User: Which surface of the target, a bacterial YokE-like PH domain-containing protein, does this 88-residue minibinder cover?

Target: MKLTEKKKEEWEKLLRDTALIGPIDTIQEHTQGDLWEFGSQTRGNYFFSTEKFVFVGGLGGLTNFSVPYKNIKELKLCNIGGLIPIIPTGIKVTYTDENGKSVKKKCSVMKRKDWLAYLQEKSGIS

Starting binder: SEEAREKERLAKDLLELVRRIVAEKFGSKSKRAKKLLRKVKKLLAKGASIKEVYKLAEKNGIDVKKYKKKYPKEFAFLERVEKILKSN

This is the structural model for those sequences.
């Protein structure tokens, strides 16, 4: 989805103010979706900046992550759902965090194959 | 629509914030807390703004200024997102 220029600027300010993107980084793409964690599903916004893949959701925007594309190590399609995951809307993103630890995020988005391809291009992983 | 979904998310988050506050102020099992939550839920179902919810909360004994100091990130995020949605 494309944000209006005004909404893009306001989101950029918010992301910069909360240190989710750098002070001169900009939003290139945006889509709504969910972050699936075992036992919960959080509705929010995914942002694709020049340098980072970002999620902001939940109360106060406190369910969030931001990861430089260069730190992404694996991208795979996955299913979403509680004990029996049958909903084919997920992308599993594996990355190395600031402490060098491997982290996995299950990102649920519409048109997930398009967003997978976008992430593959930005991160250099196929 | 995406705008409608974002407004629904904003309303849900605001209701959750009010729920935390009334549980803290009146107790989670309080009739007063449950009554206020029903009123807030109805107001949000009619498309009320954050400001209108603040007024209702204040009429019902909630010091919004005090709780903004306690939950500054939550209040600021809600208000900023509402502003983004209005910026068309």

Model: It covers a helix near the target's N-terminus, neighbouring strands and a glycine-rich loop containing Leu59 and Leu62, mainly using its own first and fifth helices. All structures and outcomes here are computed, so experiments might show something different.

User: The first candidate swaps binder Lys51 to Asp, in helix 3, with no steady target contact. What does that do to the interaction?

Model: Nothing notable; the predicted interaction holds. Asp51 makes no steady contact either, which probably explains why reversing the charge matters little. The swap is not kept.

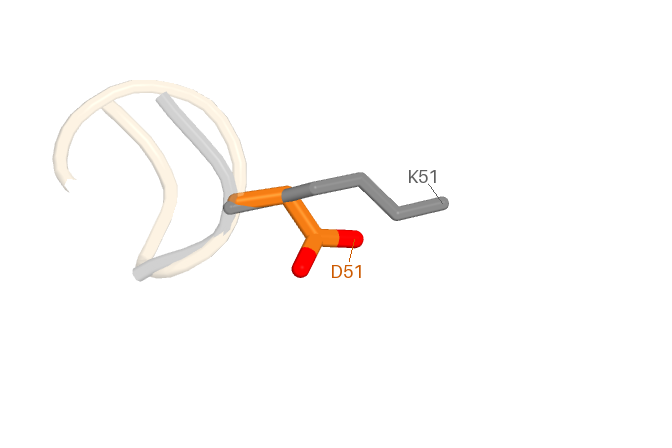
Lys51 to Asp, with no target residue near enough to draw; close-ups show old side chains in gray, new ones in orange and target residues in blue. Throughout, dashed lines are the polar contacts of just the one model drawn; the discussion ignores those that don't recur across predictions.

User: Next come Phe77 to Lys, Arg80 to Phe and Leu85 to Glu. Phe77 rests on target Leu14, Val56, Gly60 and Gly61; Arg80 meets target Leu14 and forms a salt bridge with Asp17; Leu85 grazes target Lys7. Is this deleterious?

Model: Yes, severely, in the prediction. No reliable binding arrangement emerges. Burying a charge in a nonpolar patch and losing a salt bridge are both plausible causes, but the swaps cannot be separated.

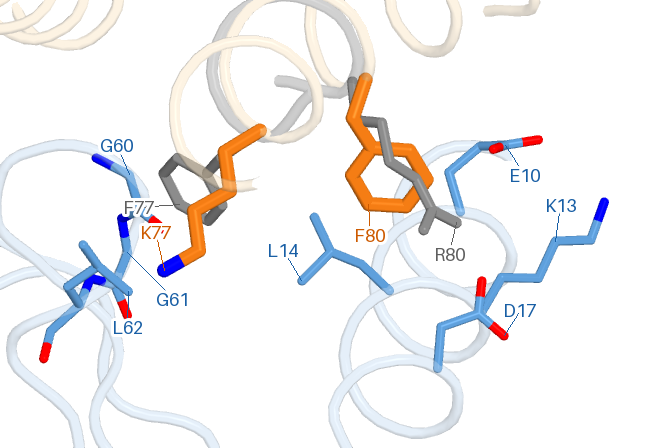
Phe77 to Lys and Arg80 to Phe, overlaid on the earlier pose near target Leu14, Asp17, Gly60 and Gly61.

User: Binder Asp13 lies against target Leu59. True or false: Asp13 to Ile would favor binding.

Model: False; it is predicted to disfavor binding strongly, leaving the binder's placement uncertain. Isoleucine might seem a natural partner for leucine, but this spot beside the loop may need a short, polar side chain.

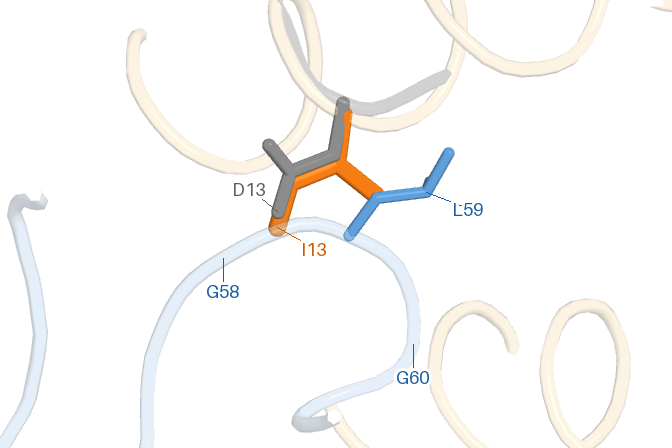
Asp13 to Ile, overlaid on the earlier pose beside target Gly58, Leu59 and Gly60.

User: The binder's terminal Asn88 brushes target Thr4 and Lys7. With Asn88 to Glu, would it hold on more firmly?

Model: No, about as firmly as before, by prediction. Glu88 only skims target Lys6 and Lys7, probably too loosely for its charge to help. The starting design stays.

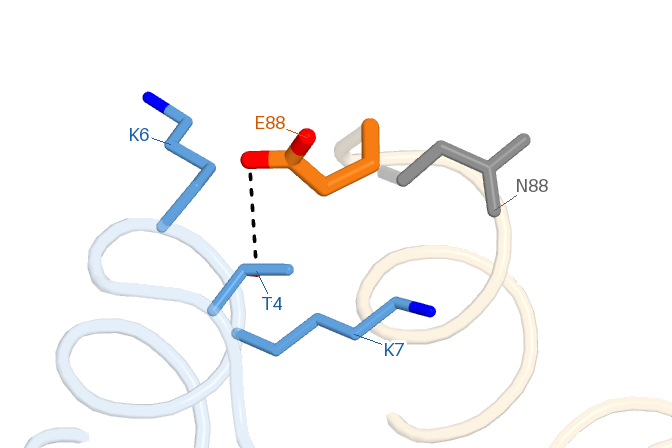
Asn88 to Glu near target Thr4, Lys6 and Lys7.

User: Say what Asp13 to Glu, Leu17 to Val and Ser87 to Glu do together. Asp13 contacts target Leu59, Leu17 just reaches it, and Ser87 sits against target Lys6.

Model: They greatly loosen the predicted interaction, and no dependable complex forms. Two short side chains at the interface grow longer, so crowding is possible, though no single swap can be blamed.

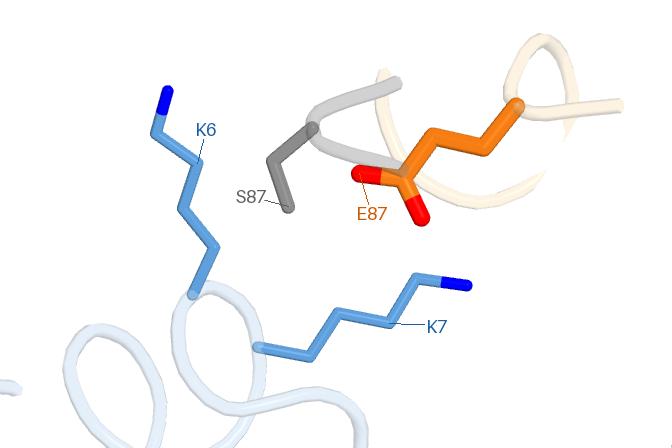
Ser87 to Glu, overlaid on the earlier pose beside target Lys6 and Lys7.

User: Another candidate combines Asp13 to Glu, Leu37 to Ile and Arg80 to Lys. Asp13 meets target Leu59, Arg80 meets target Leu14 and Asp17, and Leu37 has no steady partner. Is that harmful?

Model: Yes, the modelled loss is large, with no trustworthy placement. Each swap preserves charge, so side-chain length or shape likely matters in at least one of these positions.

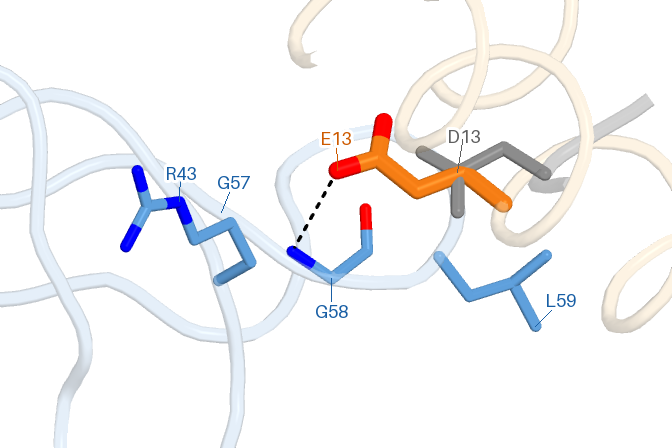
Asp13 to Glu near target Arg43, Gly58 and Leu59.

User: Binder Ile84 nestles against target Lys7, Glu10 and Trp11. True or false: Ile84 to Phe would favor binding.

Model: False; predicted binding is far worse, and the binder finds no clear seat. The space along the target helix probably fits isoleucine but not a broad ring.

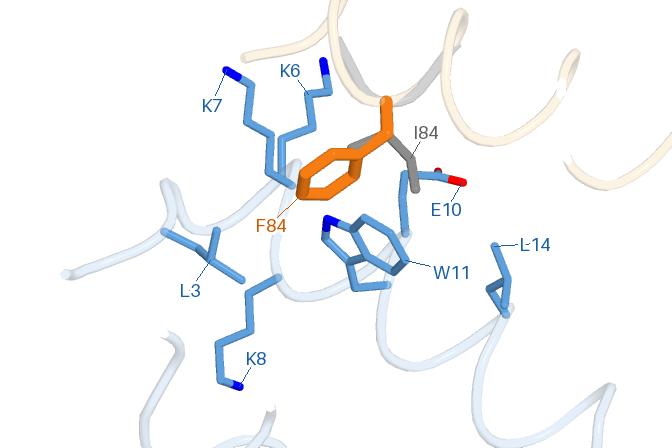
Ile84 to Phe, overlaid on the earlier pose among target Lys7, Glu10 and Trp11.

User: Would Glu2 to Val, Phe77 to His and Ile84 to Val give a firmer hold? Glu2 lies on target Gln32 with a backbone hydrogen bond, Phe77 spans target Leu14 and the glycine-rich loop, and Ile84 meets the target helix.

Model: No, a much weaker one is predicted, without a convincing complex. Three contact residues shrink at once, which may sacrifice too much packing, but their individual effects are unknown.

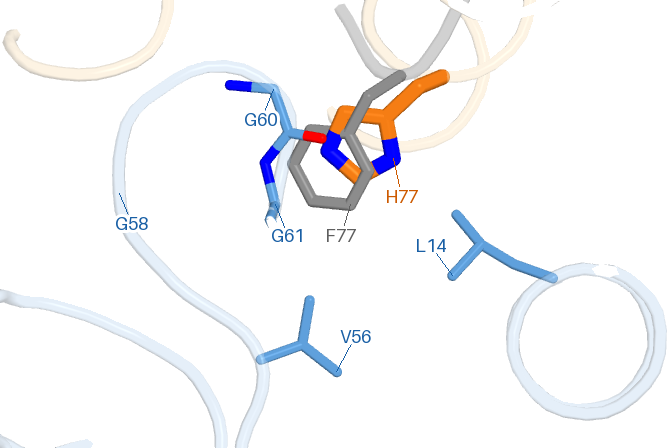
Phe77 to His near target Leu14, Val56, Gly60 and Gly61.

User: What does Ser87 to Asp alone do, where the binder's serine touches target Lys6?

Model: It sharply loosens the computed interaction, leaving the arrangement unresolved. Nearby lysines would seem to welcome an acid, so the contacts offer no clear explanation. Perhaps this position needs something small and neutral.

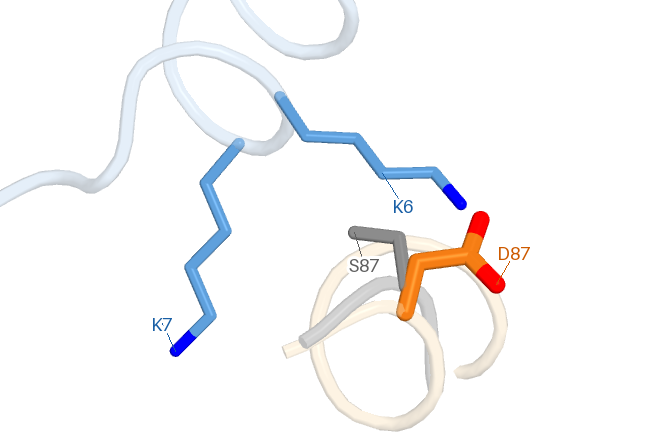
Ser87 to Asp beside target Lys6 and Lys7.

User: Are Glu6 to Leu, Phe77 to Leu and Ile84 to Tyr deleterious together? Glu6 hydrogen bonds to target Gln32 and Asn45, while Phe77 and Ile84 cover the nonpolar stretch around target Leu14 and Trp11.

Model: Yes, heavily so in the prediction, which yields no credible placement. Leucine cannot make Glu6's side-chain hydrogen bonds, and tyrosine may crowd position 84, but any of the three could contribute.

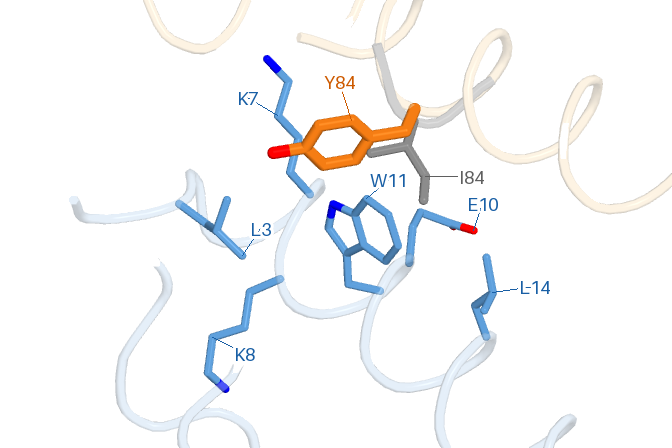
Ile84 to Tyr, overlaid on the earlier pose among target Lys7, Glu10 and Trp11.

User: Binder Arg9 lies on target Arg43 and Gly44, Arg20 lies on target Leu59, and Glu16 grazes that leucine. True or false: Arg9 to Asn, Glu16 to Phe and Arg20 to Ala would favor binding.

Model: False; the predicted result is far worse, with no settled complex. Shortening both arginines may remove useful packing, though the added ring could also interfere.

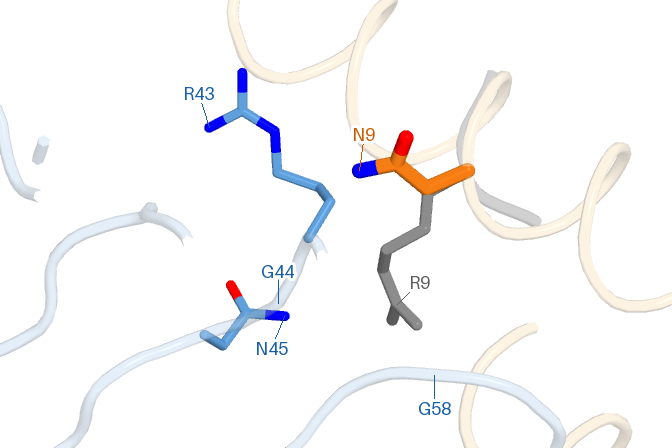
Arg9 to Asn near target Arg43, Gly44 and Asn45.

User: With only Phe77 to Leu, replacing the ring against target Leu14, Val56, Gly60 and Gly61, would the binder hold more firmly?

Model: No, far less firmly by prediction, and its position becomes uncertain. Being hydrophobic is apparently not enough. Glycines leave the backbone exposed, and a flat ring probably lies against it better than a branched side chain.

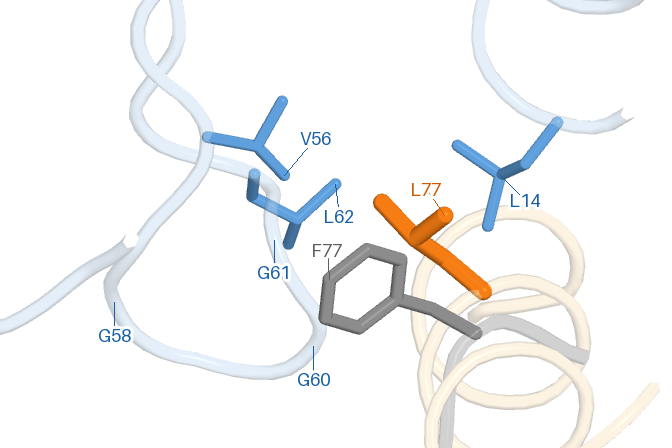
Phe77 to Leu near target Leu14, Val56, Gly60 and Gly61.

User: Binder Leu15, in helix 1, has no steady target contact. Say what Leu15 to Ala does.

Model: It tightens the predicted interaction, and this candidate becomes the best design so far. Ala15 makes no steady contact either, so any benefit is presumably indirect, perhaps through how the binder's helices settle together.

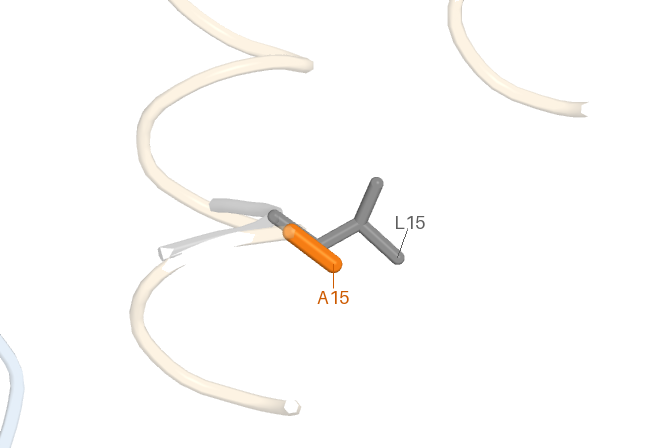
Leu15 to Ala, with no target residue near enough to draw.

User: With Ala15 in place, is Ile84 to Phe deleterious at that contact with target Lys7, Glu10 and Trp11?

Model: Yes, predicted binding again falls steeply, without a reliable arrangement. The repeat supports the idea that the ring is too bulky here.

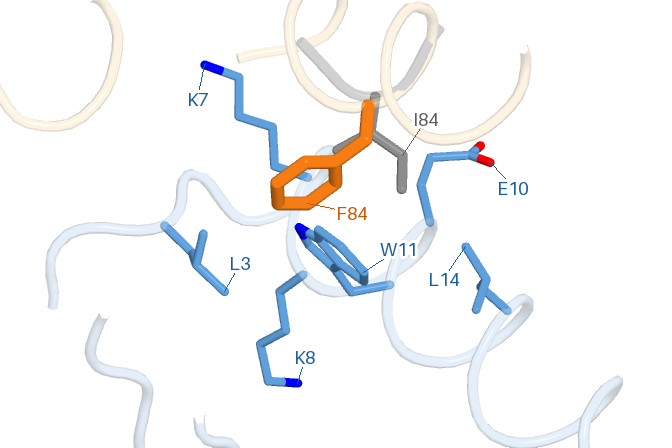
Ile84 to Phe, overlaid on the earlier pose near target Lys7, Glu10, Trp11 and Leu14.

User: Binder Leu78, in helix 5, has no steady target partner. True or false: relative to the best design so far, Leu78 to Glu would favor binding.

Model: True, as predicted. Glu78 lies against target Leu59 and hydrogen bonds to the backbone of Gly60, a polar link that leucine's side chain cannot make and a likely source of the gain. It is carried forward with Ala15.

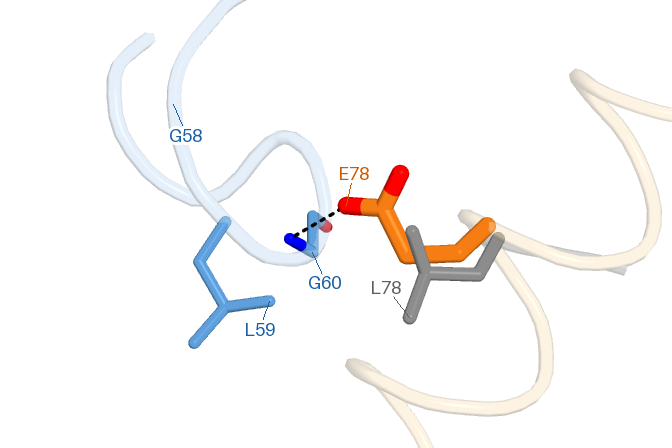
Leu78 to Glu beside target Gly58, Leu59 and Gly60.

User: Would Glu2 to Lys, Glu74 to Ala and Leu85 to Glu strengthen the hold? Glu2 now hydrogen bonds to target His30 as well as Gln32, Glu74 covers target Leu59, Gly60 and Leu62, and Leu85 grazes target Lys7.

Model: No, the expected hold is much weaker, with no dependable placement. Reversing the charge at position 2 or stripping cover from the loop could be responsible, and Glu85 cannot be excluded. None is kept.

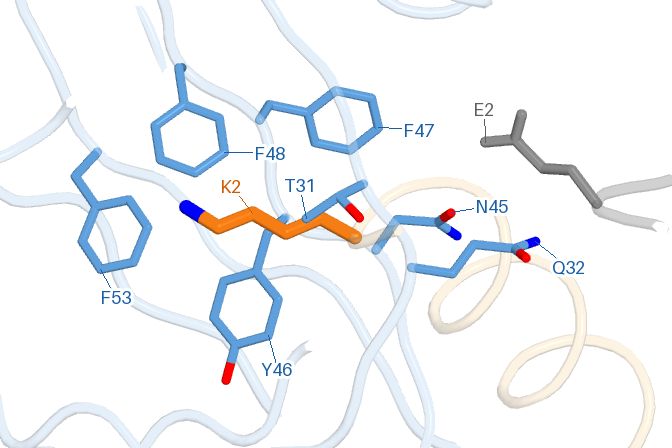
Glu2 to Lys, overlaid on the earlier pose near target Gln32, Asn45 and Phe47.

User: What do Glu2 to Tyr, Phe77 to His and Glu78 to Leu do? Glu2 engages target His30 and Gln32, Phe77 contacts target Leu14, Val56, Gly60 and Gly61, and Glu78 meets target Leu59 and Gly60.

Model: They tighten the predicted interaction, and all three are carried forward. Tyr2 nestles among target Leu3, Lys7, His30 and Gln32, hydrogen bonds to Trp11 and keeps the backbone bond to Gln32. His77 retains only the two glycines, and the restored Leu78 merely brushes Leu59.

Elsewhere, binder Leu85 and Ser87 gain backbone hydrogen bonds with target Lys7, and Asn88 gains one with target Thr4, while binder Glu74 loses target Leu62. The tyrosine and the better-anchored tail may outweigh the lost contacts, but no swap is isolated.

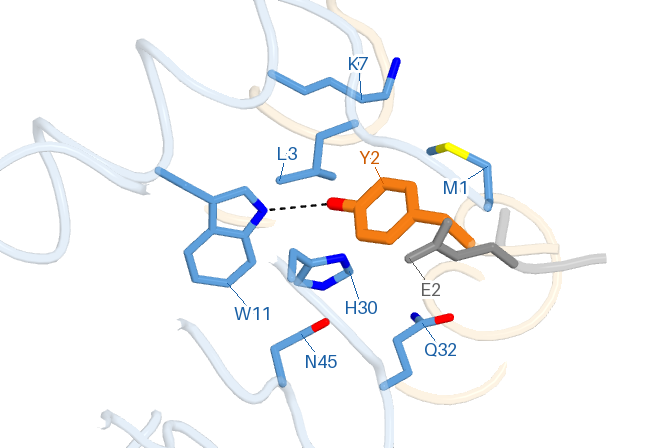
Glu2 to Tyr among target Leu3, Lys7, Trp11, His30 and Gln32.

User: Binder Glu3 makes only glancing contact with target Lys7. Is Glu3 to Ala deleterious?

Model: Yes, the predicted loss is large, and no clear complex remains. So faint a contact does not explain it, although attraction to the lysine may matter. Glu3 stays.

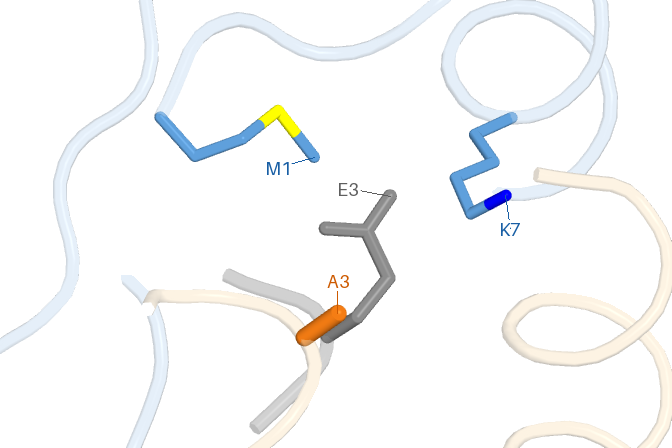
Glu3 to Ala, overlaid on the earlier pose near target Met1 and Lys7.

User: Which design is best overall?

Model: The one carrying Glu2 to Tyr, Leu15 to Ala and Phe77 to His. It is predicted to bind far better than the start, with a confidently modelled interface.

Final binder: SYEAREKERLAKDLAELVRRIVAEKFGSKSKRAKKLLRKVKKLLAKGASIKEVYKLAEKNGIDVKKYKKKYPKEFAHLERVEKILKSN

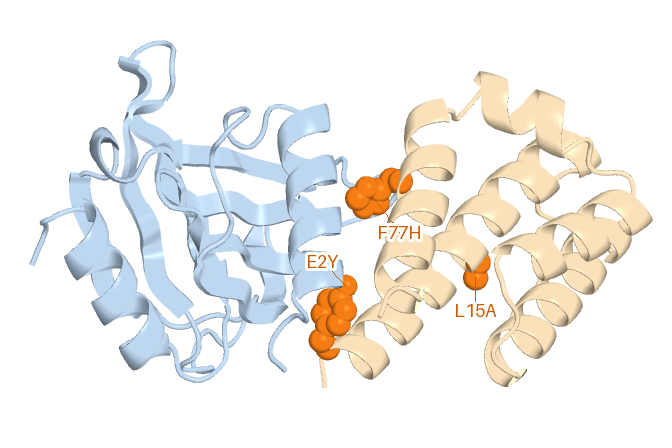
The final complex, with the target in pale blue, the binder in pale orange and side chains that differ from the start as orange spheres.

User: What does this target want from a binder?

Model: Along the target's helix, the predictions favor the binder's compact Ile84 against Trp11, Arg80 paired with Asp17, and a small, neutral Ser87 beside Lys6. At the glycine-rich loop, they favor a short Asp13 by Leu59 and a flat ring at binder position 77, either phenylalanine or, alongside Tyr2 and Leu78, histidine. Glu78 helps in one setting, but the best design does without it.

Near the strands, that design uses Tyr2 for packing and hydrogen bonding, Glu6 to bond with target Asn45, and Glu8 for a salt bridge with target Arg43. Binder Arg9, Arg20 and Glu74 add packing, though none is tested alone. Away from the interface, the predictions favor Ala15.

They argue against Ile13, Leu77, Phe84, Asp87 and Ala3 in the binder, each of which sharply weakens modelled binding on its own.